# Reading a nanobody interface, replacement by replacement

The target is a stress-response A/B barrel domain-containing protein from Tremellomycetes fungi. Its site combines a helical stretch from Ser60 to Val80 with strand residues Val8, Trp10, Ile87 and Ala89 and loop residues Lys81 and Ile84.

Target sequence: MGKIIHIVLWKLKGNHEVAKEAISALYKVPGAESMKLGPPLIDARAKGFNWGLYSVFSSSEALQKYAVSEEHVKVVENNVKPNIEDILAYDFELDA

Starting nanobody: EVQLVESGGGLVQAGGSLRLSCVASGIYERSPFFAWYRQPPGNERDWVATISGDTILYADSVKGRFTVSRDNAKNTLYLQMNSLEPEDTATYYCWDADNFIWGQGTLVTVSS

Modelled complex:
């Protein structure tokens, strides 16, 4: 089983700088080997998504444990969900 | 918008079985990450099981007794609960981890 690349794209709502700061709480959630947040390089191709997450997990099991962890659920409920109007998640296995 | 509706809860004697269903409605993006949680009366919500792709994880308290499965054609997630114990009494919720959507819950009561 290879590593999992976990990609999440959001359409932010409200004040975008406030939203980005709130969503940055994801950096404090343990479990990923690496995690990066950033904007689309080319807005015209992004279909309205304007903030993105790239993260790497050692396995599908590691990603699942992260996703259901108390820390992650709290950040999602308090920091992510209130600041987004849409979400797209795209996961794939590296070197599968 | 995705909505999740649980069903299959009810009153069952200890040692019995129930199968819960969680139907995802709406047209559109399906999450590969679904989970079952439960909230015992007067307590916080506890994780029960999760499914993502071919990988299924269970909480230690339910391993060997509960089985998760899904039917992608029907957008339905199942939780088969066997050898039920009074401690399994709770409201059971399904959760879409990618869209951050909870179902409304279905009550399971296990009598001794």

All structures and changes in binding here are computed, not measured. Residues are numbered sequentially along each chain, not by an antibody scheme. Every replacement is in the nanobody, and each variant is compared with the parent, the best design so far.

## 1. Asn99→Arg

Problem: Asn99, in CDR3, has no steady contact with the target. What does Asn99→Arg do?

Solution: Predicted binding is stronger, and this variant becomes the parent. Arg99 makes no steady contact either, so the contacts leave the gain unexplained.

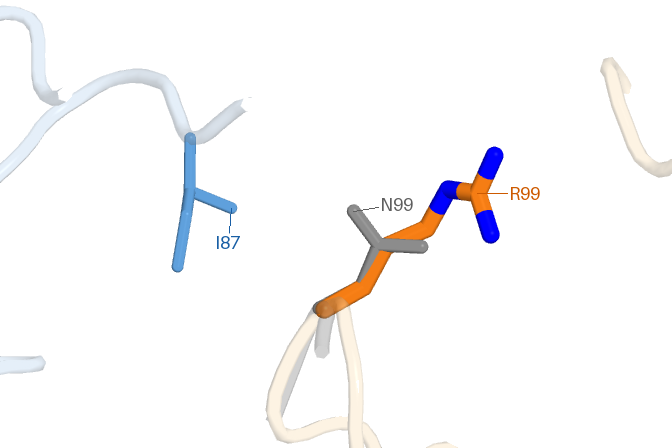
Asn99→Arg near target Ile87, with the old side chain gray, the new one orange and target residues blue. In every panel, a dashed line is a polar contact in that particular model; the text goes by what most predictions agree on, which may be fewer bonds.

## 2. Phe33→Ala + Phe100→Tyr

Problem: Phe33 in CDR1 rests on target Gln64 and Ala67. Phe100 in CDR3 lies against target Val76, Lys81 and Ile87, with a backbone hydrogen bond to Lys81. How does Phe33→Ala + Phe100→Tyr fare?

Solution: It underperforms in silico. No reliable binding arrangement emerges, and this variant alone cannot separate the two replacements.

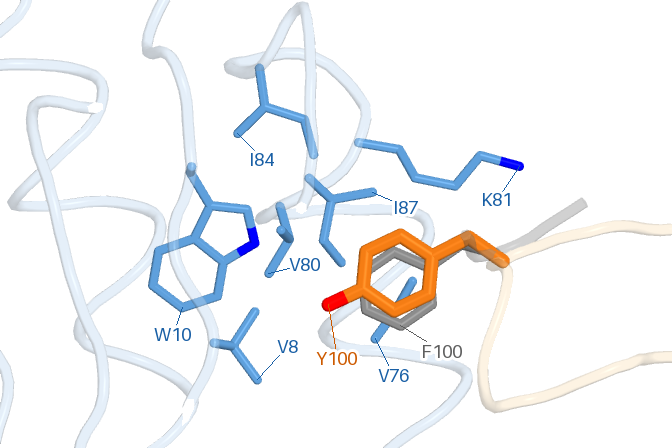
Phe100→Tyr with target Trp10, Val76, Lys81 and Ile87.

## 3. Phe100→Tyr

Problem: What happens with Phe100→Tyr alone, adding a hydroxyl to the ring beside target Val76, Lys81 and Ile87?

Solution: The modelled interaction gets much stronger, giving a new parent. Tyr100 keeps the old contacts, hydrogen-bonds to target Trp10 and also touches Val80 and Ile84. Tyrosine probably suits this pocket because its ring covers nonpolar surface while its hydroxyl finds a polar partner. The previous loss now points to Phe33→Ala.

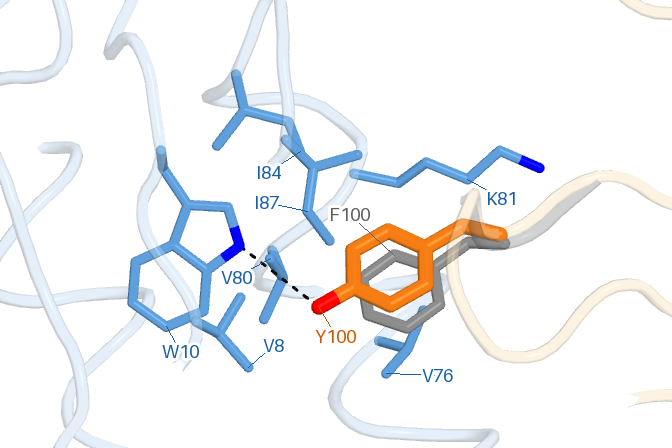
Phe100→Tyr among target Trp10, Val76, Val80, Ile84 and Ile87.

## 4. Phe33→Trp + Tyr100→Val

Problem: Phe33 touches target Gln64 and Ala67, and Tyr100 occupies the pocket by target Trp10. What follows from Phe33→Trp + Tyr100→Val?

Solution: Predicted binding is far weaker, with no dependable placement on the target. Valine lacks tyrosine's reach and hydroxyl, though the bulkier Trp33 may also contribute.

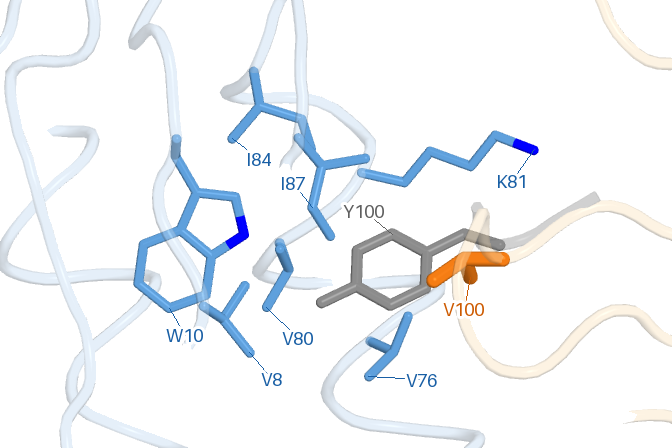
Tyr100→Val with target Trp10, Val76 and Ile87.

## 5. Tyr100→Leu

Problem: Tyr100 bonds to target Trp10 amid mostly nonpolar side chains. How does Tyr100→Leu compare?

Solution: The modelled interaction gets weaker. Leu100 retains the contacts phenylalanine had, but loses target Trp10, Val80 and Ile84. Hydrophobicity alone seems to satisfy only part of the pocket.

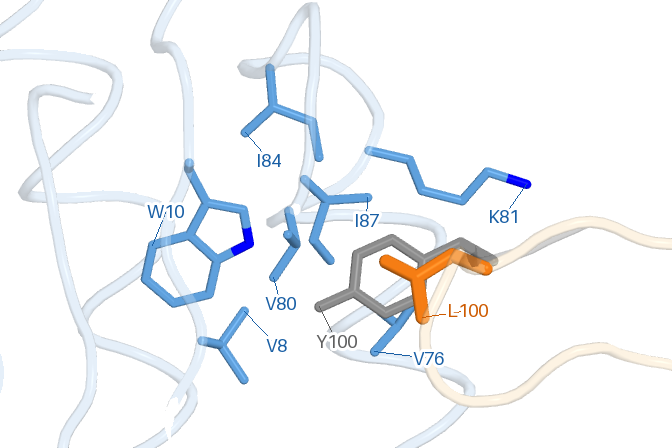
Tyr100→Leu with target Trp10, Val80, Ile84 and Ile87.

## 6. Trp95→Leu

Problem: Trp95, in CDR3, sits against target Val73. What is the effect of Trp95→Leu?

Solution: It is predicted to be very harmful. Leu95 has no lasting target contact, and Tyr100 loses its bond to target Trp10. The nanobody's Thr50 trades packing on target Gln64 for a hydrogen bond. The large indole may both reach the helix and help position CDR3.

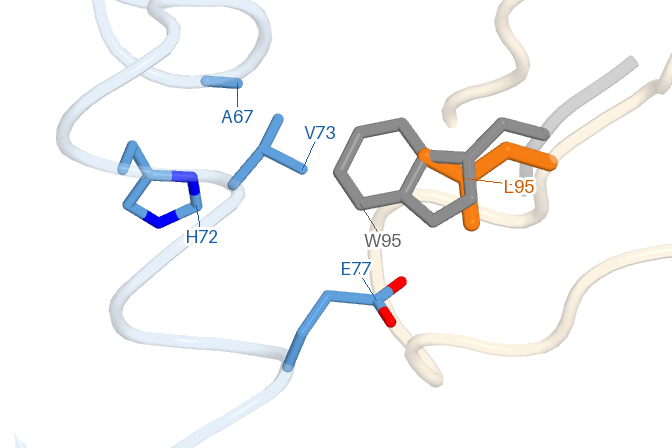
Trp95→Leu with target Ala67, His72, Val73 and Glu77.

## 7. Phe33→Tyr + Tyr100→Lys

Problem: With Phe33 on target Gln64 and Ala67, and Tyr100 bonded to target Trp10, what does Phe33→Tyr + Tyr100→Lys bring?

Solution: The variant underperforms badly in silico, and its position on the target is uncertain. Burying lysine's charge in a nonpolar pocket is probably costly, but the effect of Tyr33 cannot be separated.

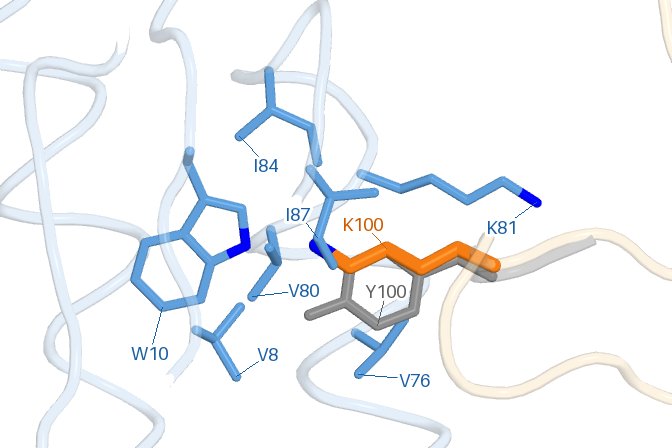
Tyr100→Lys laid onto the parent's pose, with target Trp10, Val76, Lys81 and Ile87.

## 8. Thr50→Glu

Problem: Thr50, in CDR2, nestles against target Gln64 and Val68. How does the interface respond to Thr50→Glu?

Solution: Predicted binding becomes much weaker, and no trustworthy complex forms in the model. A longer, charged side chain plausibly fits poorly so close to the helix and its nonpolar valine.

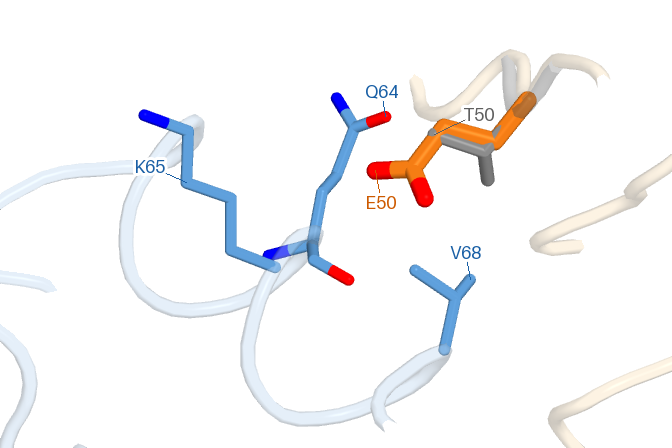
Thr50→Glu laid onto the parent's pose, with target Gln64, Lys65 and Val68.

## 9. Ser52→Thr + Tyr100→His

Problem: Ser52 in CDR2 touches target Gln64, while Tyr100 spans the pocket from target Val76 to Trp10. What about Ser52→Thr + Tyr100→His?

Solution: The pair is predicted to be very harmful, leaving the docking unresolved. Histidine's smaller, more polar ring may fill the pocket poorly, or threonine's extra methyl may crowd target Gln64.

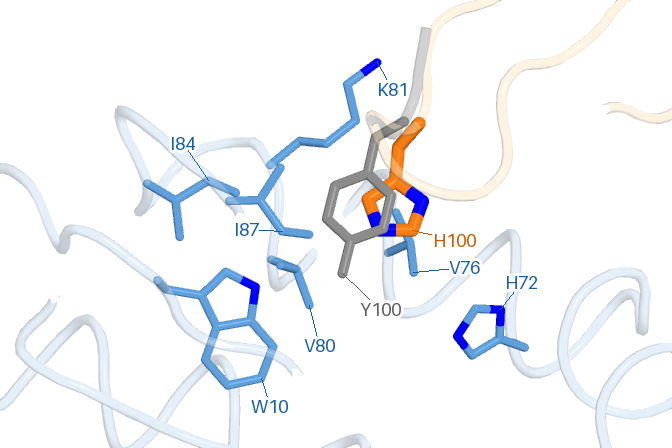
Tyr100→His with target Trp10, His72, Val76 and Ile87.

## 10. Phe33→Ser + Tyr100→Asp

Problem: Phe33 meets target Gln64 and Ala67, and Tyr100 covers target Val76, Val80, Ile84 and Ile87. Where does Phe33→Ser + Tyr100→Asp lead?

Solution: The modelled interaction gets far weaker, without a credible bound arrangement. Both rings give way to small polar groups, so lost packing is a likely cause, though neither replacement is isolated.

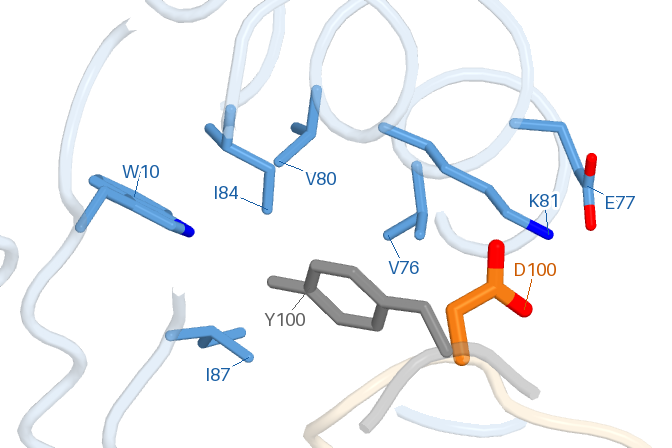
Tyr100→Asp with target Trp10, Val76, Glu77 and Lys81.

## 11. Leu57→Tyr + Ala97→Val

Problem: Leu57 in CDR2 lies along target Glu61, Gln64 and Lys65. Ala97 in CDR3 has no steady partner. What does Leu57→Tyr + Ala97→Val do?

Solution: It outperforms in silico, and both replacements pass into the new parent. Tyr57 rests on target Glu61 and Gln64, while Val97 just grazes Ala67. Thr50 gains a hydrogen bond to target Gln64 but leaves Val68, and Phe33 and Ser52 no longer touch Gln64. A broad ring may suit these long polar side chains, but neither replacement can claim the credit alone.

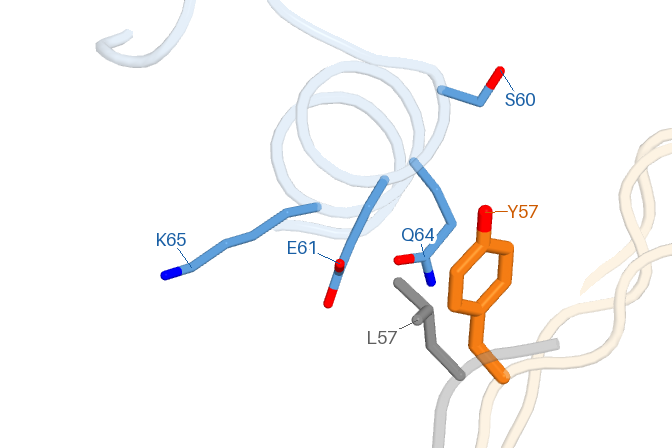
Leu57→Tyr with target Ser60, Glu61, Gln64 and Lys65.

## 12. Tyr57→Asn

Problem: Tyr57 covers target Glu61 and Gln64. How does Tyr57→Asn fare?

Solution: Predicted binding is weaker. Asn57 hydrogen-bonds to target Gln64, while Thr50 loses its own bond there. Phe33 and Ser52 regain target Gln64, and Thr50 regains Val68. These gains apparently do not make up for the ring's packing and the lost bond.

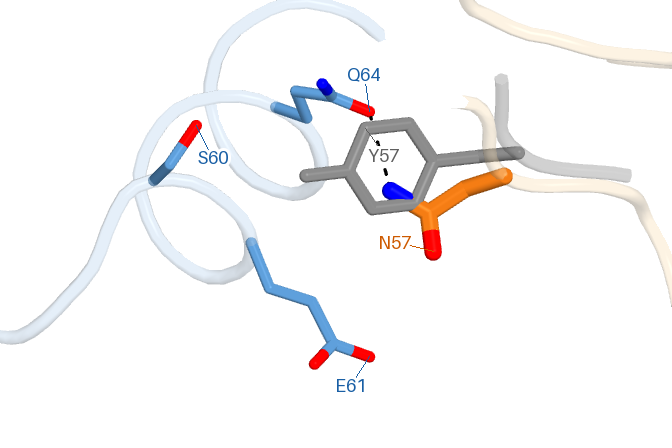
Tyr57→Asn with target Ser60, Glu61 and Gln64.

## 13. Pro32→Glu + Phe33→Trp

Problem: In CDR1, Pro32 has no steady target contact and Phe33 touches target Ala67. What results from Pro32→Glu + Phe33→Trp?

Solution: The variant underperforms in silico. Glu32 finds no partner, and Trp33 touches target Leu63 as well as Ala67. The nanobody's Arg45 gains salt bridges to target Glu70 and Glu77, while its Asp98 leaves target Ala89. The contacts do not readily explain the loss; removing proline might loosen the loop.

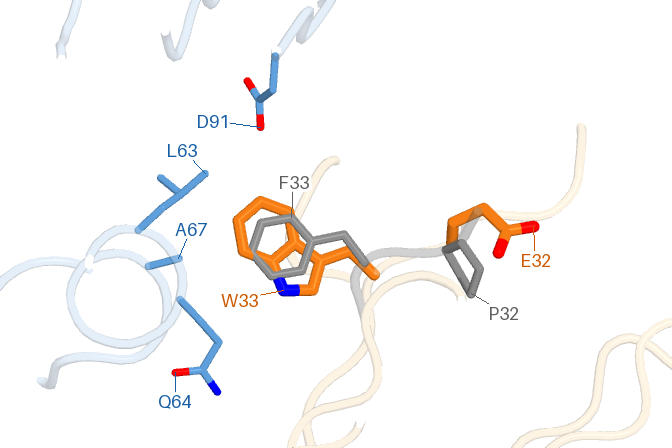
Pro32→Glu + Phe33→Trp with target Leu63, Gln64, Ala67 and Asp91.

## 14. Thr50→Ile + Tyr57→Lys

Problem: Thr50 hydrogen-bonds to target Gln64, and Tyr57 rests on target Glu61 and Gln64. How does Thr50→Ile + Tyr57→Lys compare?

Solution: Predicted binding is much weaker. Ile50 touches target Gln64 and Val68, and Lys57 forms a salt bridge with Glu61. Phe33 picks up target Leu63 and Gln64, and Ser52 also meets Gln64. An exposed salt bridge may be poor compensation for losing both a hydroxyl bond and a ring.

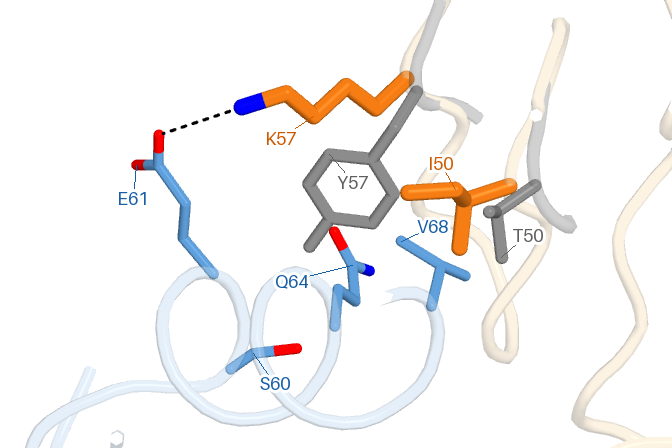
Thr50→Ile + Tyr57→Lys with target Glu61, Gln64 and Val68.

## 15. Phe33→Ala

Problem: Phe33 now touches only target Ala67. What happens with Phe33→Ala alone?

Solution: The replacement is predicted to be very harmful. Ala33 makes no steady contact, and Tyr100 loses its bond to target Trp10 and its packing against Lys81. The ring at 33 probably helps seat the wider interface, consistent with variant 2.

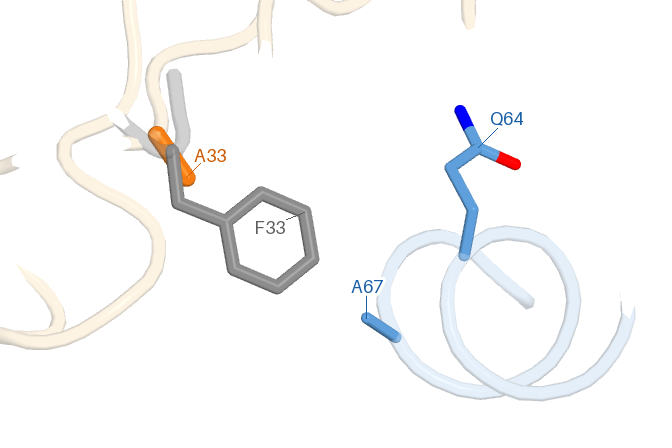
Phe33→Ala with target Gln64 and Ala67.

## 16. Thr50→Asn + Tyr57→Asn

Problem: Thr50 bonds to target Gln64, beside Tyr57 on target Glu61 and Gln64. What does Thr50→Asn + Tyr57→Asn change?

Solution: The modelled interaction gets weaker. Both asparagines hydrogen-bond to target Gln64, and Asn50 touches Val68. Phe33 gains target Gln64 and Val68, and the nanobody's Tyr37 gains target Val73. As in variant 12, added hydrogen bonding seems not to replace the ring at 57, although the role of Asn50 is not isolated.

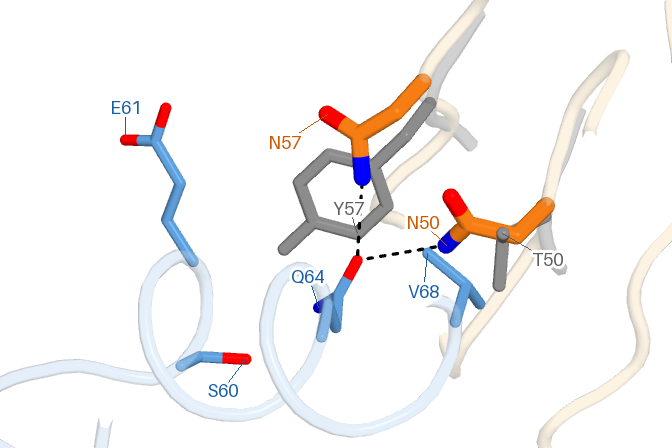
Thr50→Asn + Tyr57→Asn with target Glu61, Gln64 and Val68.

## What this target wants

The best design is variant 11, carrying Leu57→Tyr + Ala97→Val + Asn99→Arg + Phe100→Tyr. Its interface is modelled with confidence, and its predicted binding is far stronger than the starting nanobody's.

Final nanobody: EVQLVESGGGLVQAGGSLRLSCVASGIYERSPFFAWYRQPPGNERDWVATISGDTIYYADSVKGRFTVSRDNAKNTLYLQMNSLEPEDTATYYCWDVDRYIWGQGTLVTVSS

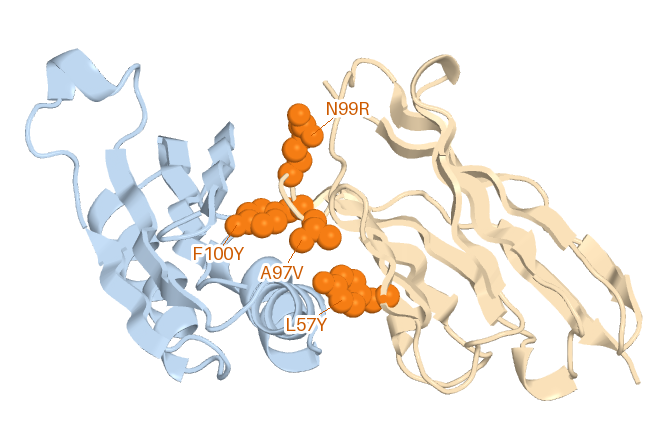
The final complex, with the target pale blue, the nanobody pale orange and side chains that differ from the start as orange spheres.

The predictions favor tyrosine at nanobody position 100, filling the nonpolar pocket and bonding to target Trp10. They also favor Phe33 and Trp95 against target Ala67 and Val73, and, facing target Gln64, a small hydrogen-bonding Thr50 and a ring at 57. Arg99 helps in the model for unclear reasons, and Val97 is never tested alone.

The nanobody's framework contributes untested contacts: Tyr37 and Trp47 meet target Val68, and Trp102 bonds to target Glu77. Its Glu44 lies near target Glu70, a possible repulsion.

The predictions argue against shrinking the aromatic residues at 33, 57, 95 and 100, or placing glutamate at 50. Variants with a charge at 100 also fare poorly, though always alongside another replacement. Extra hydrogen bonds or salt bridges do not offset a lost ring in these models.